# Editing a minibinder against HpaR

The target is HpaR, the homoprotocatechuate degradation operon regulator from Pandoraea.

Target sequence: MGTALRSHAWEGAALAGLTPTQGEILTLLLMRGVPMRLGEIAEDAALTSATVSEAVSTLENKGLVEKRRDANDGRALALRLTARGKTAAKKASQWPNFLTSASDSLGEKEGAQLYRSLVKMIFMMQERGDMPPQRMCLTCSHFEVSARGKAQYHCNHFNVTYDDSRLPLDCNAHEGADIVTQRRVWKLYSKT

Starting binder: MSKKDEEELERFEAFMSFVLRLYFRRPEPDLSSEEVERRVAIKGRRFAQRFREWQRERRRRRR

This is the structural model for those sequences.
Amino acid sequence: MGTALRSHAWEGAALAGLTPTQGEILTLLLMRGVPMRLGEIAEDAALTSATVSEAVSTLENKGLVEKRRDANDGRALALRLTARGKTAAKKASQWPNFLTSASDSLGEKEGAQLYRSLVKMIFMMQERGDMPPQRMCLTCSHFEVSARGKAQYHCNHFNVTYDDSRLPLDCNAHEGADIVTQRRVWKLYSKT
Amino acid sequence: MSKKDEEELERFEAFMSFVLRLYFRRPEPDLSSEEVERRVAIKGRRFAQRFREWQRERRRRRR
Repeated sequence: MGTALRSHAWEGAALAGLTPTQGEILTLLLMRGVPMRLGEIAEDAALTSATVSEAVSTLENKGLVEKRRDANDGRALALRLTARGKTAAKKASQWPNFLTSASDSLGEKEGAQLYRSLVKMIFMMQERGDMPPQRMCLTCSHFEVSARGKAQYHCNHFNVTYDDSRLPLDCNAHEGADIVTQRRVWKLYSKT
Repeated sequence: MSKKDEEELERFEAFMSFVLRLYFRRPEPDLSSEEVERRVAIKGRRFAQRFREWQRERRRRRR
């Protein structure tokens, strides 16, 4: 799945070897439809200026982006897609849309259950050592499960009750629960 | 980082990006594609950074 998805995303690219960061910058420029300064790209992509500058240099060398003077400030340079860059960006953006479009054909309940099942898979993969531990609710000491009738899932840090098909996977307030607590939560969560 | 590690990271990024798109898009169908992709990119980089750290830790523990 991952390799096939990556290969599909790169099929329309003008040049082999584009990184995910380079593809993201191309997609961002396509979606915005206007030239963007390096600082704007860095902010919108949540990347360092150095990372953006390096990726942009590579894209420019490949003929996918070009620098232009900003229409509002002639001293500033902004980046826009070339014609080849637009083609590459369209193909790069279609890779996530391909799988996402397929999942959008699912009904609301099926889509929610798909996410819930992926959360279960992530929990099991990190438990087996196939990926790093995630800051997810299922492993968090602030996360409480009530078994009175229908199971209820509550975060004591934010004081919210979650829809169990919408548990976040990366919480800045995460604190790891002990193994006994995690196993109790898993026993209730994995019943579906 | 070895080529094997880079390919592993890329597979992880692709998987997590798909999961994050489901998380952000489905409960808010009116959310723009641009905003969804922005949120995915921000979270995705944090996941990628932690994955790279984990790969380094895993290598250190081997002989």

All structures and outcomes here are computed predictions, and none has been measured in a laboratory.

1. What happens on changing phenylalanine 18 to aspartate in the binder's first helix? The edit is expected to reduce affinity. Phe18 rests against the target's Leu99, Ser103 and Leu118, whereas aspartate reaches only Leu99, and the binder shifts. A short, charged side chain probably makes a poor cover for this largely nonpolar patch.

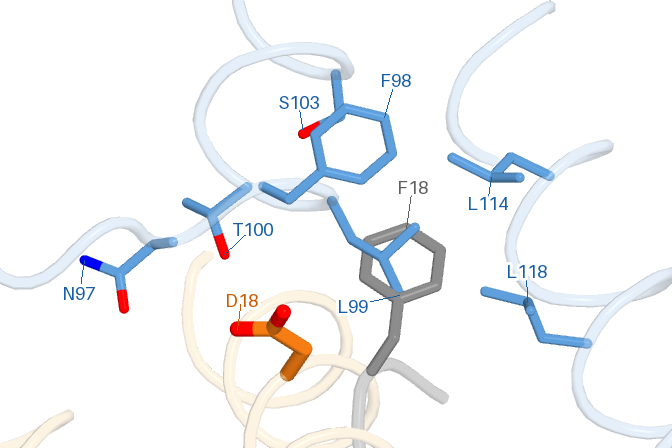
Phenylalanine 18 to aspartate, with the old side chain in gray, the new one in orange, and target residues including Leu99, Ser103 and Leu118 in blue. Each close-up shows one of several predicted models, with close polar atoms joined by dashes; the text counts only contacts that most of the models share.

2. How does the binder fare with its next residue changed, valine 19 to glutamate? This variant is expected to reduce affinity sharply. Val19 nestles among the target's Tyr115, Leu118 and Ile122. The variant has no reliable modelled placement, so its contacts are unknown, but burying a charge among these hydrophobic side chains would likely be costly.

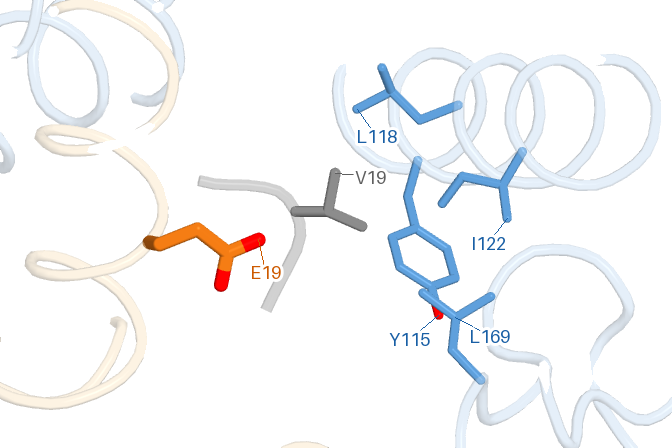
Valine 19 to glutamate, overlaid on the earlier design's pose, with the target's Tyr115, Leu118, Ile122 and Leu169.

3. What comes of changing arginine 11 to glycine, earlier in the same helix? The edit is expected to enhance affinity, and this variant becomes the best design so far. Neither residue makes a lasting contact with the target. The binder shifts, its Arg25 settles against the target's Asp104, and its Lys43 loses a hydrogen bond to the backbone of the target's Asp170. These changes do not clearly explain the gain.

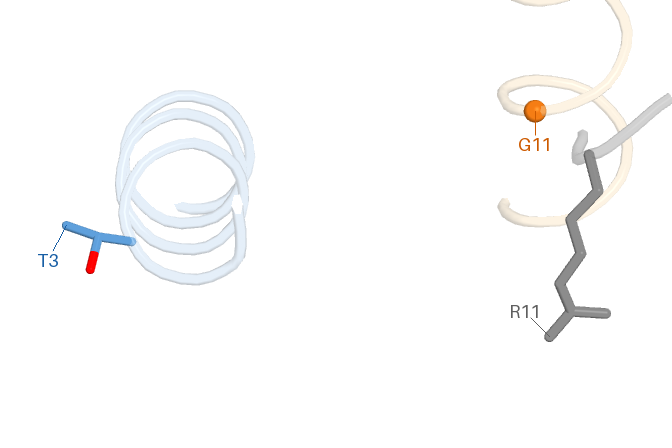
Arginine 11 to glycine, with the target's Thr3.

4. With Gly11 in place, what is the effect of glutamine 49 to lysine in the binder's second helix? Predicted affinity stays about the same, and the edit is not kept. Neither side chain engages the target consistently, so the added positive charge seems to have no partner there.

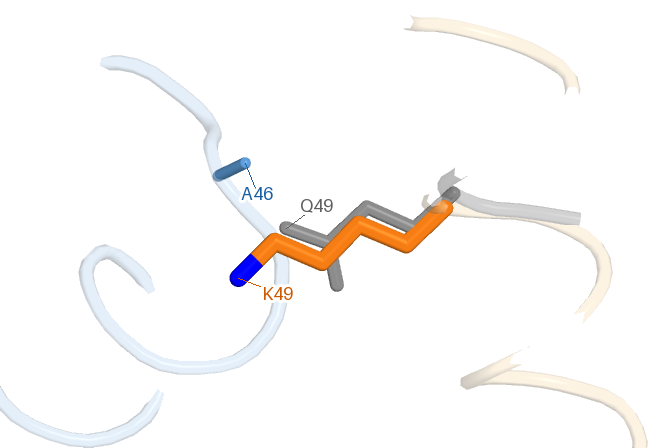
Glutamine 49 to lysine, with the target's Ala46.

5. Back in the first helix, how does phenylalanine 15 to tryptophan turn out? A reduction in affinity is expected. The binder's Phe15 lies against the target's Leu118, Ile122 and Met125. Tryptophan keeps Leu118 and Met125 but loses Ile122, which suggests that its larger ring system fits this hydrophobic surface less closely.

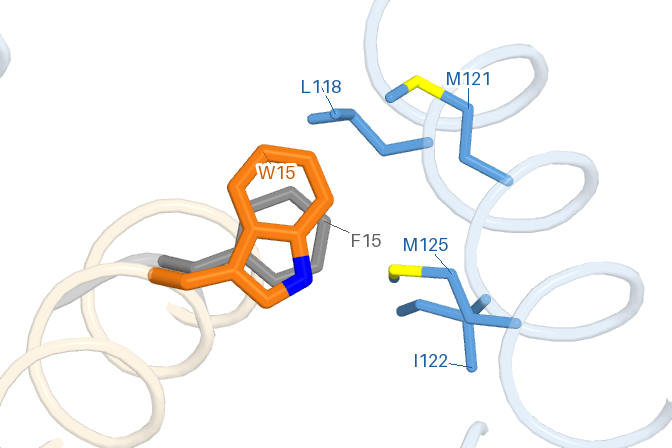
Phenylalanine 15 to tryptophan, with the target's Leu118, Met121, Ile122 and Met125.

6. And what about phenylalanine 15 to serine? The edit is expected to reduce affinity greatly. Small, polar serine gives up the target's Leu118, Ile122 and Met125, and only grazes its Leu5 as the binder moves. Together with the tryptophan variant, this suggests that the site needs nonpolar bulk of a particular shape.

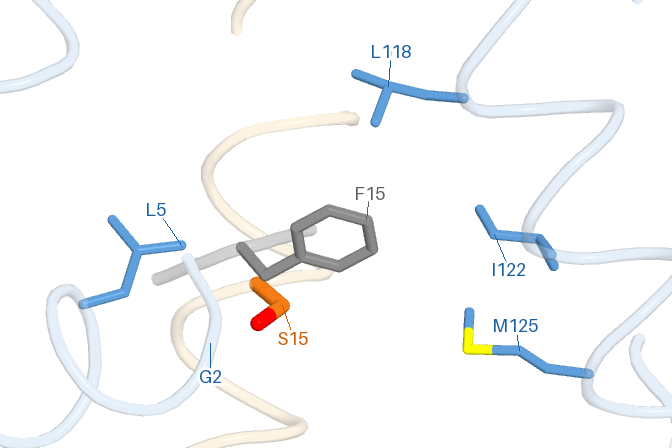
Phenylalanine 15 to serine, with the target's Leu5, Leu118, Ile122 and Met125.

7. What follows from changing phenylalanine 18 to glycine? Here a large reduction in affinity is expected. With no side chain, the position loses its hold on the target's Leu99, Ser103 and Leu118. The binder shifts and its Arg21 forms a hydrogen bond with the target's Thr100, which apparently cannot compensate. Both glycine and aspartate point to the value of the ring's broad nonpolar surface.

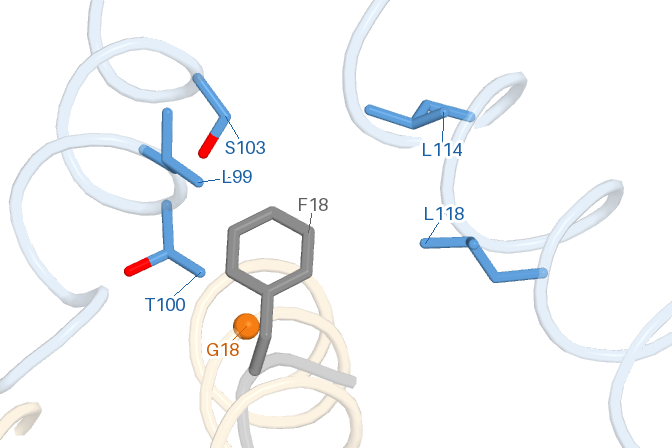
Phenylalanine 18 to glycine, with the target's Leu99, Thr100, Ser103, Leu114 and Leu118.

8. In the second helix, what does phenylalanine 47 to valine do? It is expected to leave affinity roughly unchanged, so Phe47 stays. The ring touches the target's Gln134, Leu169 and Asp170, while the shorter valine reaches only Asp170. Meanwhile, the binder's Met16 and Leu20 come into contact with the target's Leu169, perhaps making up for the lost ring.

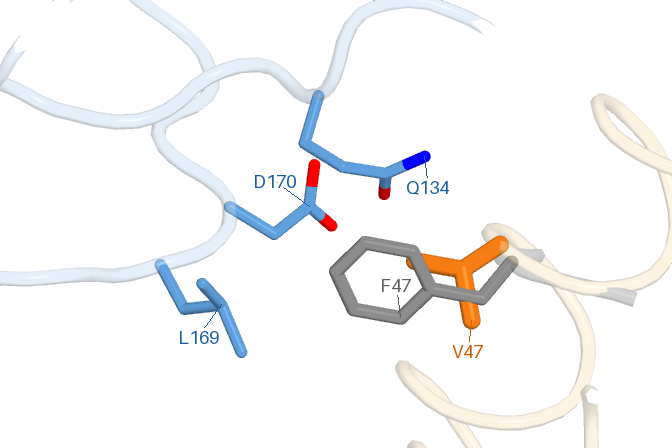
Phenylalanine 47 to valine, with the target's Gln134, Leu169 and Asp170.

9. Does changing glutamate 10 to leucine in the first helix make a difference? Little change in affinity is expected, and the edit is set aside. The binder's Glu10 has no stable partner on the target. In a shifted pose, leucine meets the target's Trp10 and Pro20. The pairing is chemically reasonable, but it brings no net predicted benefit.

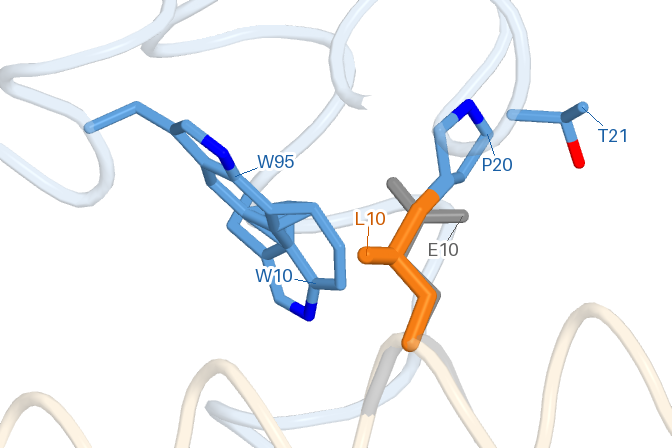
Glutamate 10 to leucine, with the old binder overlaid on the new pose and the target's Trp10, Pro20, Thr21 and Trp95.

10. What about proline 27 to tyrosine, in the loop between the binder's helices? Expected affinity holds about level, and the best design so far keeps its proline. In that design, Pro27 touches the target's Glu108. Tyrosine instead lies against the target's Tyr115, Ser165 and Arg166, and hydrogen bonds to the Ser165 backbone. The binder also shifts, parting its Leu22 from the target's Tyr115 and its Phe47 from the target's Gln134, so gains and losses may cancel.

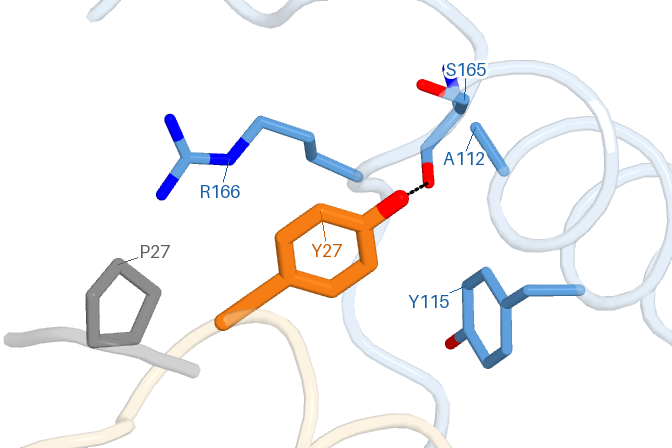
Proline 27 to tyrosine, with the old binder overlaid on the new pose and the target's Tyr115, Ser165 and Arg166.

11. Near the end of the first helix, how does tyrosine 23 to glutamine fare? The edit is expected to reduce affinity substantially. The binder's Tyr23 spans the target's Tyr115 and Pro168, whereas glutamine keeps only Tyr115, and the pose changes. Aromatic rings sit well against proline, and a flexible polar side chain probably cannot supply the same flat surface.

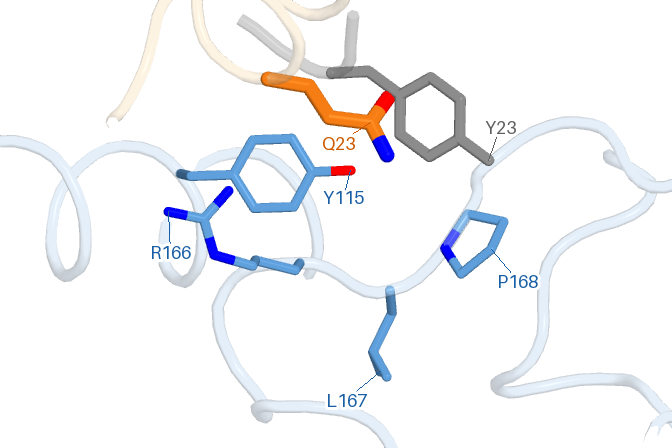
Tyrosine 23 to glutamine, with the target's Tyr115, Arg166, Leu167 and Pro168.

12. What if the edit is tyrosine 23 to leucine instead? This too is expected to reduce affinity steeply. The binder cannot be placed with any certainty, so leucine's contacts are unknown. Nonpolar character alone seems insufficient: bridging the target's Tyr115 and Pro168 may take tyrosine's length and ring, which both replacements lack.

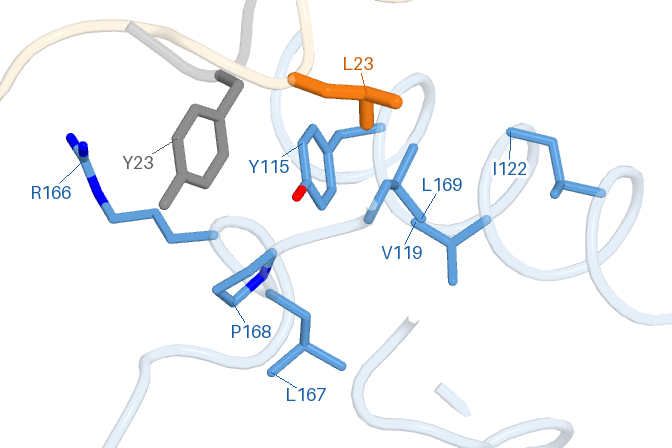
Tyrosine 23 to leucine, with target residues including Tyr115, Pro168 and Leu169.

13. Late in the second helix, what results from tryptophan 54 to tyrosine? The variant is expected to reduce affinity. The binder's Trp54 covers Asp130, Met131 and Pro132 in a target loop. As the binder shifts, tyrosine retains Met131 and Pro132 and adds a hydrogen bond to the target's Gly129 backbone, but loses Asp130. The wider ring system appears to be worth more than that bond.

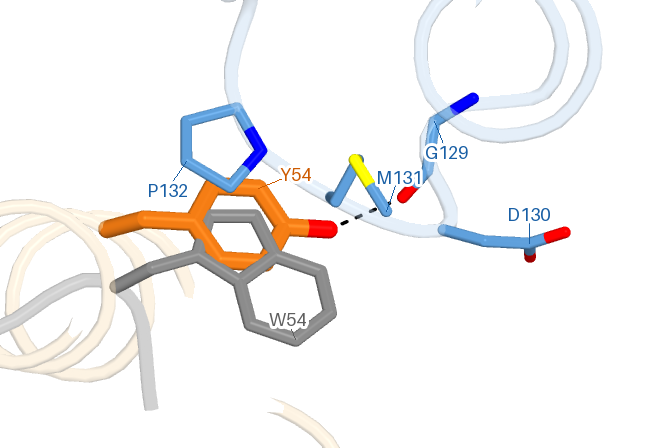
Tryptophan 54 to tyrosine, with the target's Gly129, Asp130, Met131 and Pro132.

14. How does the first helix respond to valine 19 to methionine? The edit is expected to reduce affinity by a wide margin. Methionine keeps valine's contacts with the target's Tyr115, Leu118 and Ile122, and also reaches its Val119 and Leu169, but the binder moves. The added contacts do not explain the loss. Since methionine and glutamate are both longer than valine, the space may suit only a compact side chain.

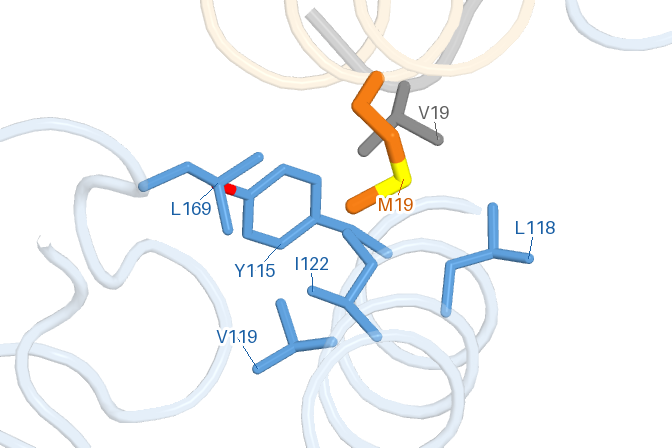
Valine 19 to methionine, with the target's Tyr115, Leu118, Val119, Ile122 and Leu169.

15. What happens with phenylalanine 47 to methionine in the second helix? This variant is expected to enhance affinity and becomes the best design so far. Methionine lets go of the target's Gln134 but keeps its Leu169 and Asp170. The binder's Lys43 regains its hydrogen bond to the Asp170 backbone, and its Phe18 adds a contact with the target's Thr100. Methionine may fit more easily than a rigid ring while still reaching Leu169, which valine at this position cannot.

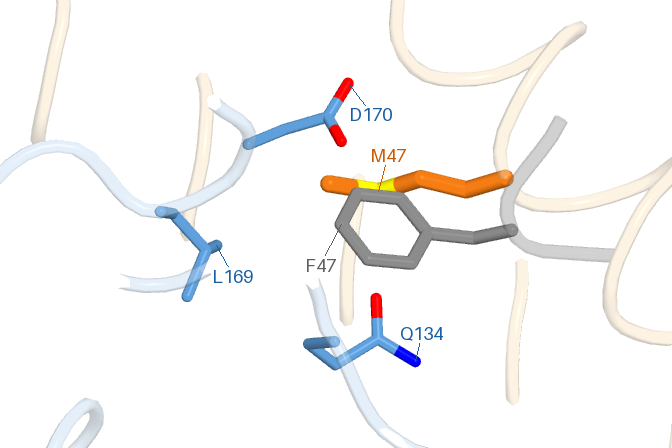
Phenylalanine 47 to methionine, with the target's Gln134, Leu169 and Asp170.

The best design overall carries arginine 11 to glycine and phenylalanine 47 to methionine. Its interface is modelled with confidence, and it is expected to bind more strongly than the starting design.

Final binder: MSKKDEEELEGFEAFMSFVLRLYFRRPEPDLSSEEVERRVAIKGRRMAQRFREWQRERRRRRR

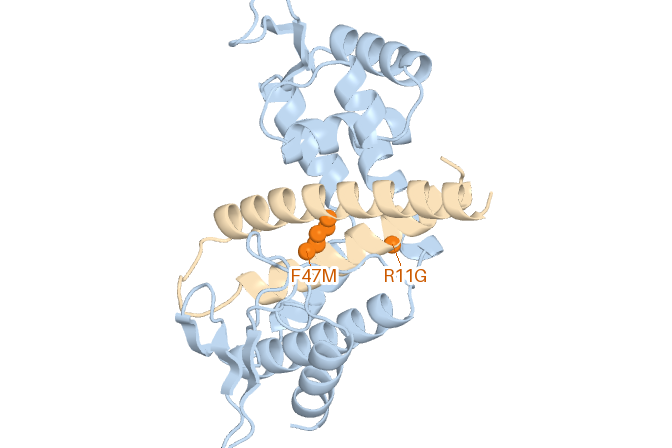
The whole final complex, with the target in pale blue, the binder in pale orange and the side chains that differ from the start as orange spheres.

For this target, the predictions favor a closely fitted hydrophobic face on the binder's first helix. They prefer phenylalanine at 15 against the target's Leu118, Ile122 and Met125, and at 18 against its Leu99, Ser103 and Leu118. Position 19 suits a compact valine among the target's Tyr115, Leu118 and Ile122, and position 23 a tyrosine across its Tyr115 and Pro168.

On the second helix, they favor flexible methionine at 47 beside the target's Leu169 and Asp170, and broad tryptophan at 54 over its Asp130 to Pro132 loop. The binder's Lys43 and Arg50 form salt bridges with the target's Asp170, though neither is tested by an edit. Glycine is preferred to arginine at 11 for unclear reasons, while positions 10, 27 and 49 tolerate the edits tried.

The predictions argue against putting charge into the hydrophobic face, removing its rings, or enlarging positions 15 and 19. Extra contacts alone are no guarantee of higher predicted affinity.